Mutations in a minibinder against a Paenibacillus antitoxin family protein

The target was an MbcA/ParS/Xre antitoxin family protein from Paenibacillus: MSDIYDIYGEKYNKDSWQKFVDIHQELYDPIDPLLKTKMSQTTIPKDIQIVLLAKLGEYTFQWIERTIPALDHQTPLSYLQTEQGTNALRAAIMRMPN

The starting design was a minibinder of 80 residues: MMSKREILELIFEKANAFWLSLHAGDDESVEKYRRETVDLIENNLNEDARKEWYELIEEAEFLTSEELRARAKAIIDKYA

Predicted structure:
């Protein structure tokens, strides 16, 4: 079976991801400053922070540590341990349904 | 009584909820929406439409939301 981690790494596209972040900026800007402050205290990259708060709000703080079926039952934090994994997580987030 | 298009759109709604549950880690919702999606497909669609929906469902984890909506729209337009 193909590793979903490797597949998402291969599907990651920097330009597509940046456009995705730009789209979510409008949803991020009005978010409660307390959530932004809490998020800024994490090691999550800023571009990912923007998208996660826009899509998941406060649930982000549970989601990041949770085993996720769409990630082959791995945690988002485990993906964030490497640059390759971080890019794979970006690709996975782009496939999160609205 | 739902139209054929309305049924096809409901299938996409349930499939989308299923995919969202997989990404959210909501195990109870995963099973619920998987069942609802399959029931709608099996009870309402001909063999050709079923095949196209199941192929999309298998590929969905590799598609962006935009790609997924475009593929679903094409199936809905074809069989409506």
């Amino acid at each position: 079976m193909s590793d979903i981690y490797d597949i998402y790494g291969e599907k990651y596209n920097k330009d597509s991801w940046q456009k995705f972040v730009d789209i979510h900026q409008e949803l991020y800007d009005p978010i409660d400053p307390l959530l932004k402050t809490k998020m800024s205290q994490t090691t999550i990259p800023k571009d990912i922070q923007i998208v996660l708060l826009a899509k998941l709000g406060e649930y982000t703080f549970q989601w990041i540590e949770r085993t996720i079926p769409a990630l082959d039952h791995q945690t988002p934090l485990s993906y964030l341990q490497t640059e390759q994994g971080t890019n794979a997580l970006r690709a996975a987030i782009m496939r999160m349904p609205n | 009584m739902m139209s054929k298009r309305e049924i096809l759109e409901l299938i996409f709604e349930k499939a989308n909820a299923f995919w969202l549950s997989l990404h959210a880690g909501d195990d109870e919702s995963v099973e619920k929406y998987r069942r609802e999606t399959v029931d709608l497909i099996e009870n309402n669609l001909n063999e050709d439409a079923r095949k196209e929906w199941y192929e999309l469902i298998e590929e969905a984890e590799f598609l962006t939301s935009e790609e997924l909506r475009a593929r679903a729209k094409a199936i809905i337009d074809k069989y409506a």

The site combined helical target residues, including I4, I7, Y8, K11, Y59, W63 and R95, with two loop stretches, R66 to A70 and M96 to N98. The binder met it in two places. Positions 20 to 25, where helix 1 runs into a loop, lay against the target's Y59, W63, R66, A70 and R95 to P97. Positions 61 to 65, spanning the turn from helix 3 to helix 4, faced its I4, I7, Y8, R95 and N98.

However plausible they look, these structures and binding effects were all computed, never measured. Each candidate was made from the best design so far, the incumbent, and compared with it.

The first candidate changed L to W at position 22, T to Q at position 64 and R to H at position 69. L22 had shared a backbone hydrogen bond with target A70, while T64 grazed target M94 and R95, and R69 grazed N98. Following these mutations, the target was predicted to be bound about as well as before, and the start remained the incumbent. W22 kept the bond and rested on target P69 and A70, Q64 leaned on R95, and H69 had no lasting partner. The added contacts brought no evident net gain.

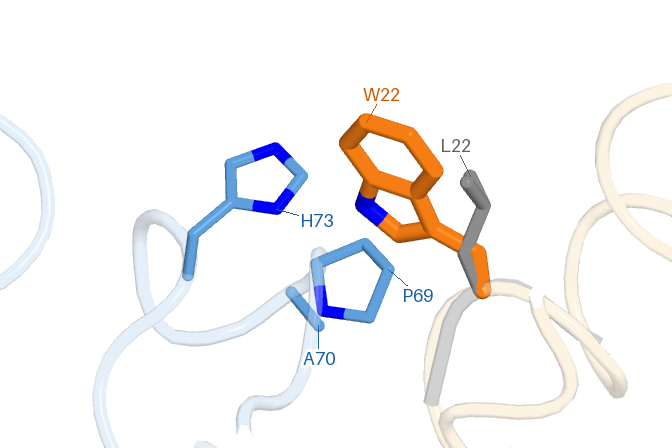
L to W at position 22, with the old side chain gray, the new one orange, and target P69, A70 and H73 blue. In every panel, a dashed line is a polar contact in that particular model; the text goes by what most predictions agree on, which may be fewer bonds.

Next came H to I at position 23. The histidine had nestled among target A70, R95, M96 and P97, with a hydrogen bond to the R95 backbone and another from its own backbone to W63. Here the mutation sharply lowered predicted binding and was dropped. No reliable placement of the binder emerged. Isoleucine has neither a flat ring nor polar side-chain atoms, so it probably could not reproduce that anchor.

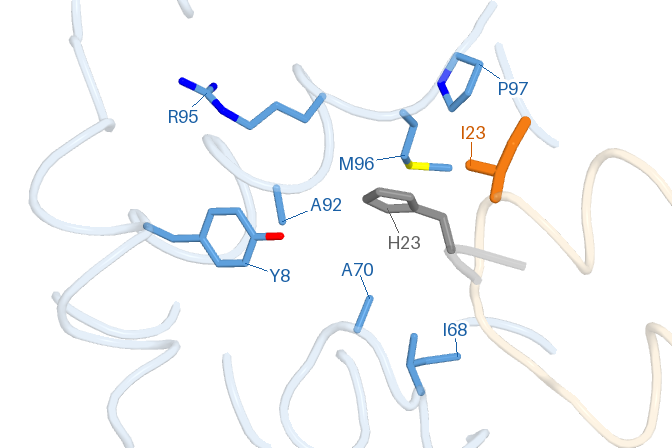
H to I at position 23, among target A70, R95, M96 and P97.

In helix 4, S to P at position 65 replaced a serine that had hydrogen-bonded to target N98. From what the model said, this likely enhanced binding, and the candidate became the incumbent. The proline lay against target R95. Proline is often comfortable at the start of a helix, and it may have stiffened the turn while offering a small nonpolar surface.

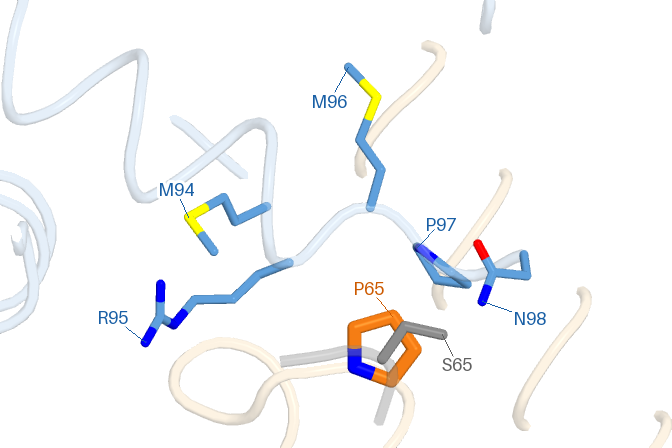
S to P at position 65, beside target R95, P97 and N98.

Another candidate combined L to V at position 22, G to W at position 25 and E to W at position 61. The old residues had made backbone hydrogen bonds to target A70, R66 and Y8 respectively, and L22 also touched P69. With these included, the binder was expected to fall far short of the incumbent, which stayed. The model could not settle on a bound arrangement. Two bulky rings may have crowded the interface, though no single mutation could be blamed.

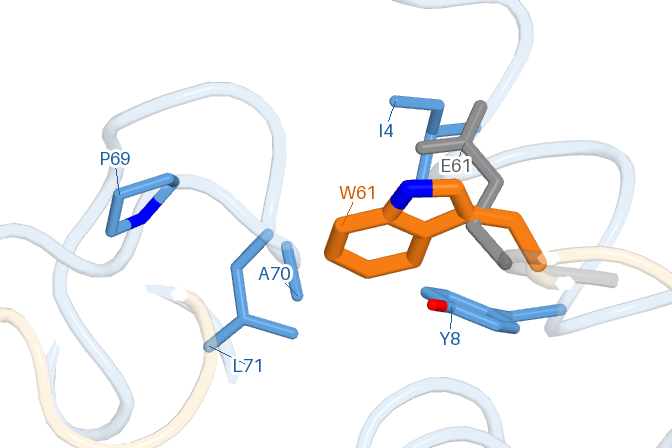
E to W at position 61, laid onto the earlier pose near target I4, Y8 and A70.

L to K at position 63 altered a loop residue that had only brushed target R95. Following this mutation, computed binding was about level with the incumbent's, and the leucine was retained. The lysine was just as peripheral, suggesting that this side chain contributed little to the interface.

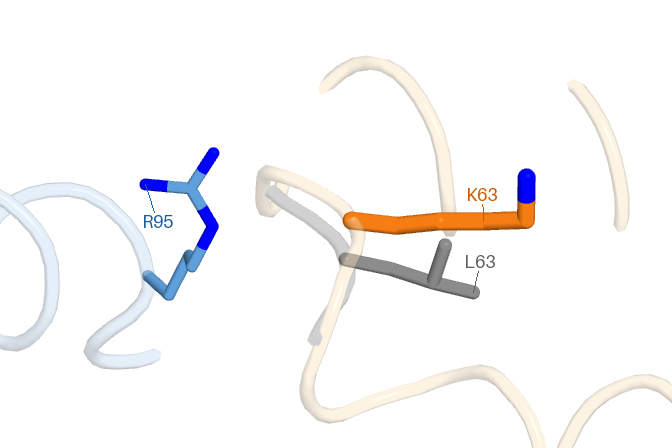
L to K at position 63, with target R95.

E to L at position 61 replaced the helix 3 glutamate whose backbone bonded to target Y8. Here the mutation greatly raised predicted binding and was carried forward. The leucine preserved the bond and reached target A70, while the binder's F62 gained contact with target K11. A nonpolar side chain probably suited these surroundings better than a carboxylate, which is costly to take out of water.

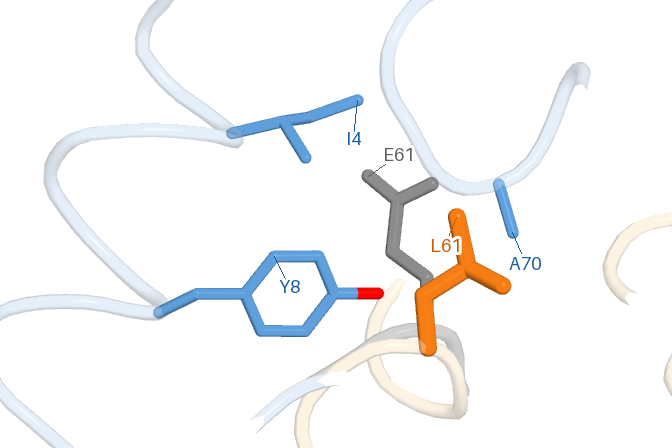
E to L at position 61, near target I4, Y8 and A70.

Then came H to Y at position 23, G to D at position 25 and T to D at position 64. H23 had occupied its niche between target A70 and R95 to P97, G25 bonded to target R66, and T64 rested on R95. According to the model, the combination likely diminished binding severely, and it was set aside. Y23 bonded to the backbone of target A92 instead of R95, and D25 touched R66 without the hydrogen bond. D64 formed a salt bridge with target R95, but contacts with target Y59, K11 and N98 were lost elsewhere. The ion pair apparently could not offset those disturbances.

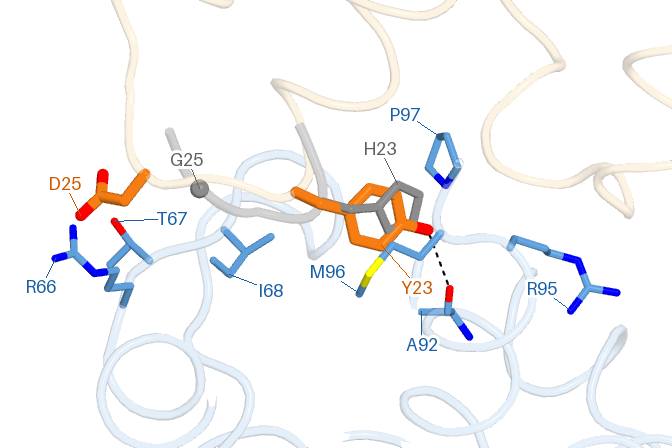
H to Y at position 23 and G to D at position 25, with target R66, A92, R95 and M96.

L to V at position 61 shortened the residue that touched target A70 and bonded to Y8. As long as valine was there, the binder was predicted to underperform the incumbent, so leucine stayed. Both contacts survived and therefore did not explain the difference. Valine's shorter reach or weaker preference for helices might.

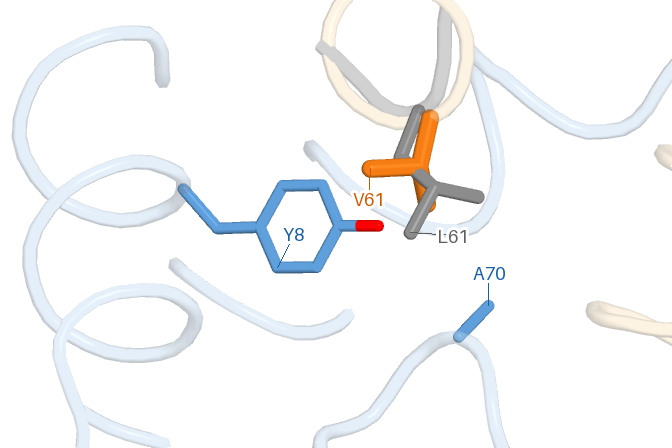
L to V at position 61, with target Y8 and A70.

In helix 1, L to S at position 20 removed a leucine that lay on target P97. Following this mutation, the target was expected to be held about as well as by the incumbent, which was kept. The serine scarcely reached P97, so that nonpolar contact seemed dispensable.

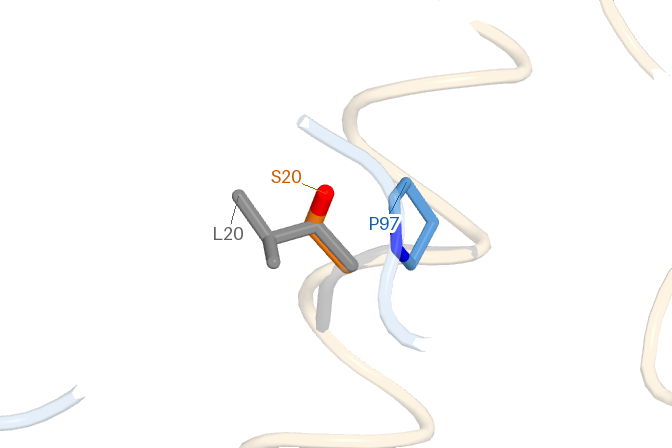
L to S at position 20, beside target P97.

The next candidate carried G to W at position 25, T to E at position 64 and R to D at position 69. G25 had bonded to target R66, T64 had leaned on R95, and R69 had skimmed N98. Here the mutations lowered computed binding steeply and were discarded. Neither acidic residue held a contact, and P65 left target N98. W25 lay against target W63, I68, A70 and M96, much of it the surface used by the binder's H23 in the incumbent, which suggested that the binder had shifted to accommodate the ring.

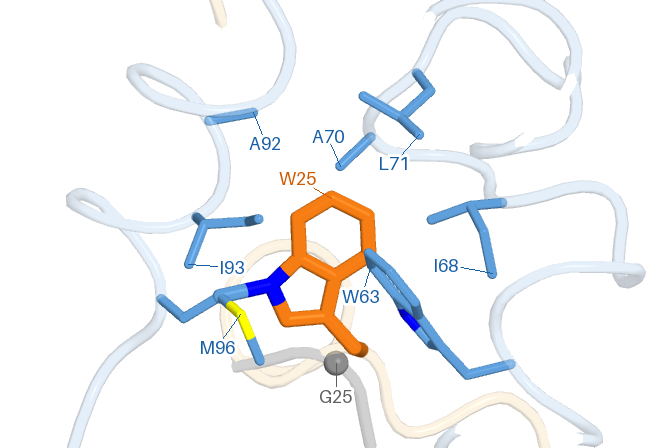
G to W at position 25, with the old binder laid onto the new pose near target W63, I68, A70 and M96.

D to I at position 27 changed a helix 2 residue with only a glancing contact to target P69. From what the model said, this likely weakened binding a great deal, and the aspartate stayed. The isoleucine met the target's I23, outside the usual site, while the binder's L22, G25 and F62 lost target P69, R66 and K11 respectively. An exposed hydrophobic group may have favored another docking, or the aspartate may have been supporting the adjacent loop.

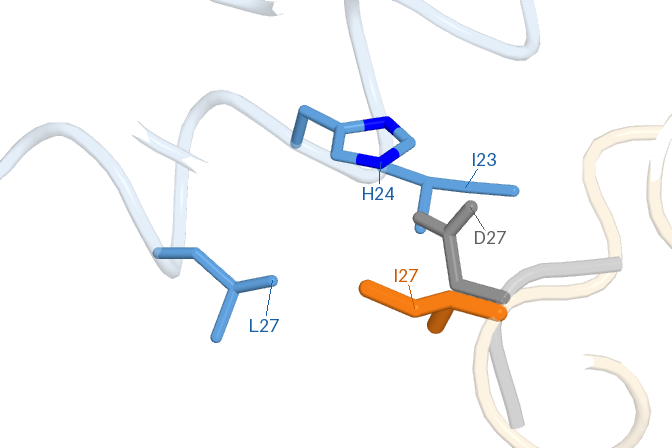
D to I at position 27, with the old binder laid onto the new pose near target I23, H24 and L27.

L to D at position 22 replaced the leucine that covered target P69 and bonded backbone to backbone with A70. With aspartate included, the binder was predicted to trail the incumbent by a wide margin, and the mutation was dropped. Yet D22 touched both residues and added a hydrogen bond to the A70 backbone, and L61 gained target I4. The contacts alone did not account for the loss; burying a charge against proline and alanine was a plausible cause.

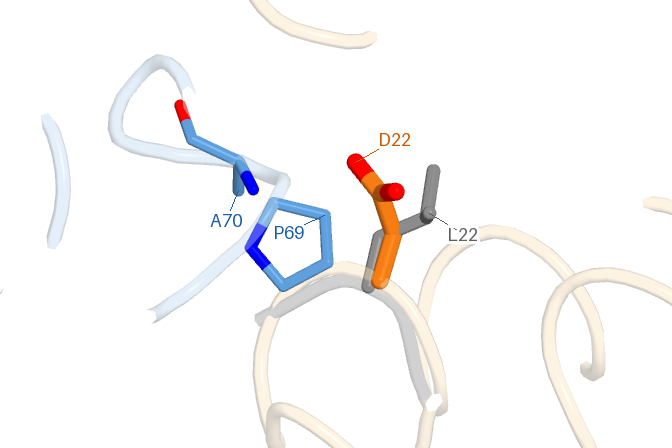
L to D at position 22, against target P69 and A70.

F to W at position 62 enlarged a residue that sat against target I4, I7, Y8 and K11 and bonded through its backbone to R95. Following the mutation, modelled binding roughly matched the incumbent's, and phenylalanine remained. The tryptophan kept all of these contacts except Y8, while P65 lost target N98. The patch seemed to accept a larger ring without rewarding it.

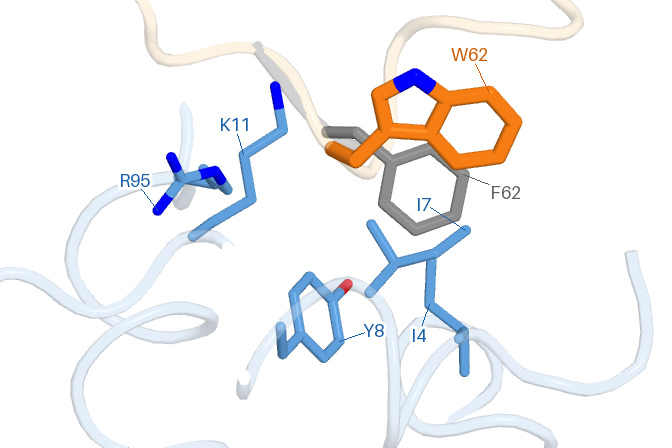
F to W at position 62, with target I4, I7, Y8, K11 and R95.

A to G at position 24 trimmed a residue whose backbone bonded to target Y59. Here the mutation kept predicted binding about steady, leaving the incumbent in place. The bond persisted, as one that needs no side chain well might, although the binder's H23 no longer pressed against target R95.

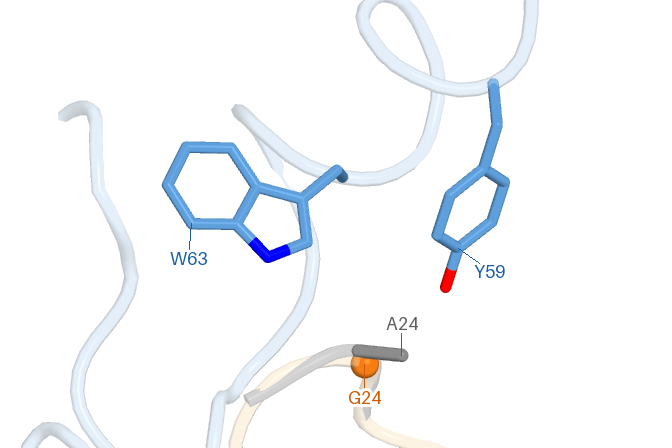
A to G at position 24, near target Y59 and W63.

W to L at position 19 replaced a large helix 1 ring that hardly met target P97. By the model's account, this likely enhanced binding, and the candidate took over as incumbent. The leucine settled against P97, though F62 lost target K11. The smaller side chain may have fitted more easily beside the proline.

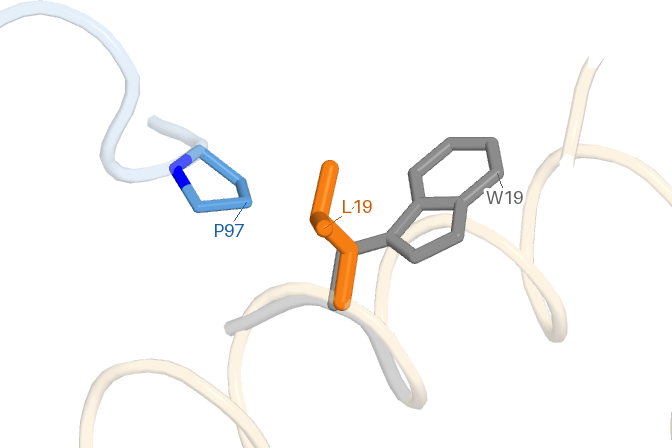
W to L at position 19, beside target P97.

N to L at position 16, L to F at position 22 and F to W at position 62 were then tried together. N16 had grazed target P97 and N98, L22 had engaged P69 and A70, and F62 had met I4, I7, Y8 and R95. As long as all three were present, the binder was expected to underperform badly, and none was kept. L16 had no stable contact, F22 touched target A70 without the backbone bond, W62 merely brushed R95, and L20 lost P97. Since W62 alone had been tolerated earlier, the other mutations or the changed context probably mattered.

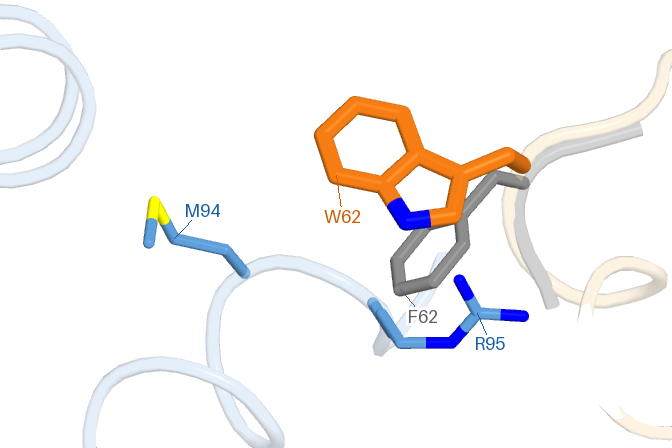
F to W at position 62, with the old binder laid onto the new pose near target M94 and R95.

A further candidate joined A to L at position 24, A to G at position 60 and F to I at position 62. A24 had bonded to target Y59, A60 had no regular partner, and F62 lay on target I4, I7 and Y8. Following these mutations, the target was predicted to be bound better, and all three were carried forward. The backbone bonds from positions 24 and 62 held, I62 met target I4, I7 and K11, and G60 remained unengaged. The binder's N16 gained a hydrogen bond to the target's N98 backbone and L61 reached I4, while L19 eased off P97. The interface may have seated better overall, but the credit could not be divided.

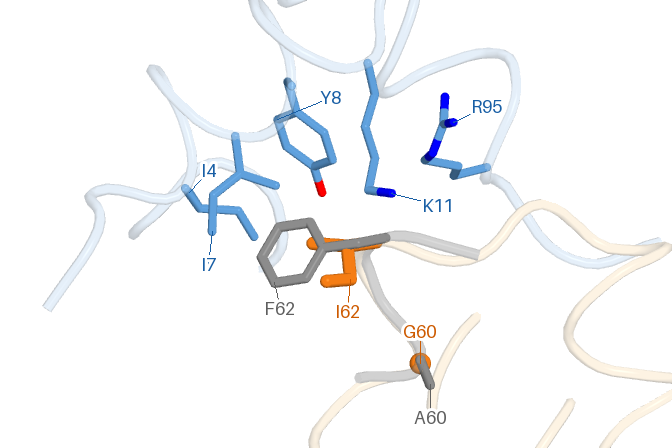
F to I at position 62 and A to G at position 60, with target I4, I7, Y8 and K11.

Next were L to F at position 20, L to I at position 22 and I to D at position 62. L20 had rested on target P97, L22 on P69, and I62 on I4, I7 and K11. Here the mutations cut predicted binding heavily, and the incumbent stood. F20 and I22 maintained their predecessors' contacts, but D62 kept only its backbone bond to target R95, and L61 lost I4. A short, charged group facing a hydrophobic patch was the likeliest cause, though it was not tested alone.

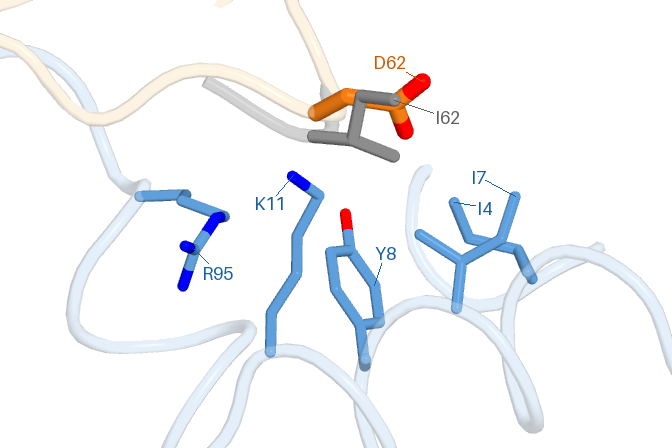
I to D at position 62, with target I4, I7, K11 and R95.

L to M at position 19 was combined with H to M at position 23 and G to E at position 25. L19 had been just within reach of target P97, H23 sat in its niche, and G25 bonded to target R66. From what the model said, these likely diminished binding, and they were not adopted. M19 stayed marginal. M23 touched target A70, A92 and M96 but lacked the R95 hydrogen bond, E25 gave up the R66 bond, and L61 lost I4 and A70. New packing by the binder's L24 against target L56 and M96 apparently did not compensate.

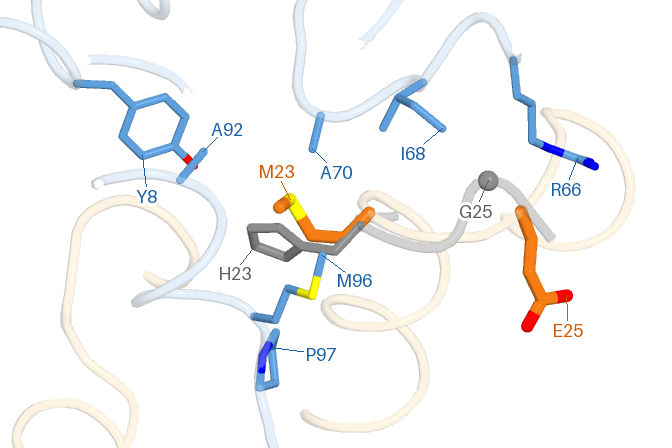
H to M at position 23 and G to E at position 25, with target R66, A70, A92 and M96.

The best design overall carried L19, L24, G60, L61, I62 and P65, and was predicted to bind far better than the start, with a confidently modelled interface: MMSKREILELIFEKANAFLLSLHLGDDESVEKYRRETVDLIENNLNEDARKEWYELIEEGLILTPEELRARAKAIIDKYA

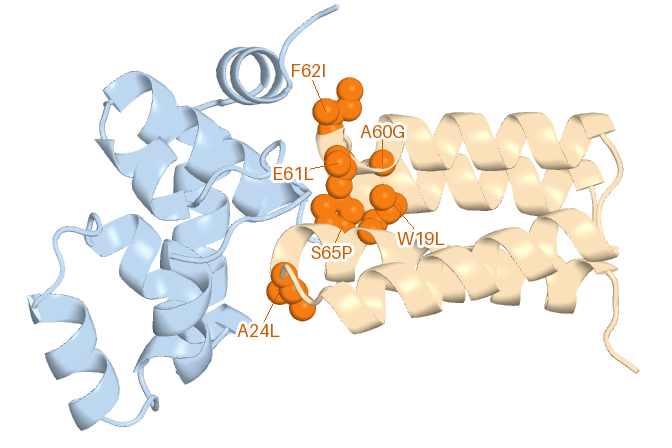
The final complex, with the target pale blue, the binder pale orange, and side chains that differ from the start as orange spheres.

The predictions favored a binder that held this target in two places. Around the end of helix 1, they preferred histidine at position 23, combining packing with a hydrogen bond to the target's R95 backbone, and a nonpolar residue such as leucine at 22 against target P69. The backbones of positions 22 to 25 bonded to target A70, W63, Y59 and R66. Glycine looked safest at 25, although its replacements were only tried alongside other mutations. Nearby, leucine was preferred to tryptophan at 19, and aspartate to isoleucine at 27.

Between helices 3 and 4, the predictions favored leucine at position 61 against target I4 and A70, a sizeable hydrophobic side chain at 62 against target I4 and I7, and proline at 65. Positions 20, 24 and 63 tolerated the replacements tried. The choices to avoid were acidic residues at 22 and 61, and probably at 62, and any exchange of the histidine or glycine in the first patch. An extra hydrogen bond or salt bridge was no assurance of stronger predicted binding, which tended to improve when nonpolar surfaces matched and the backbone bonds stayed intact.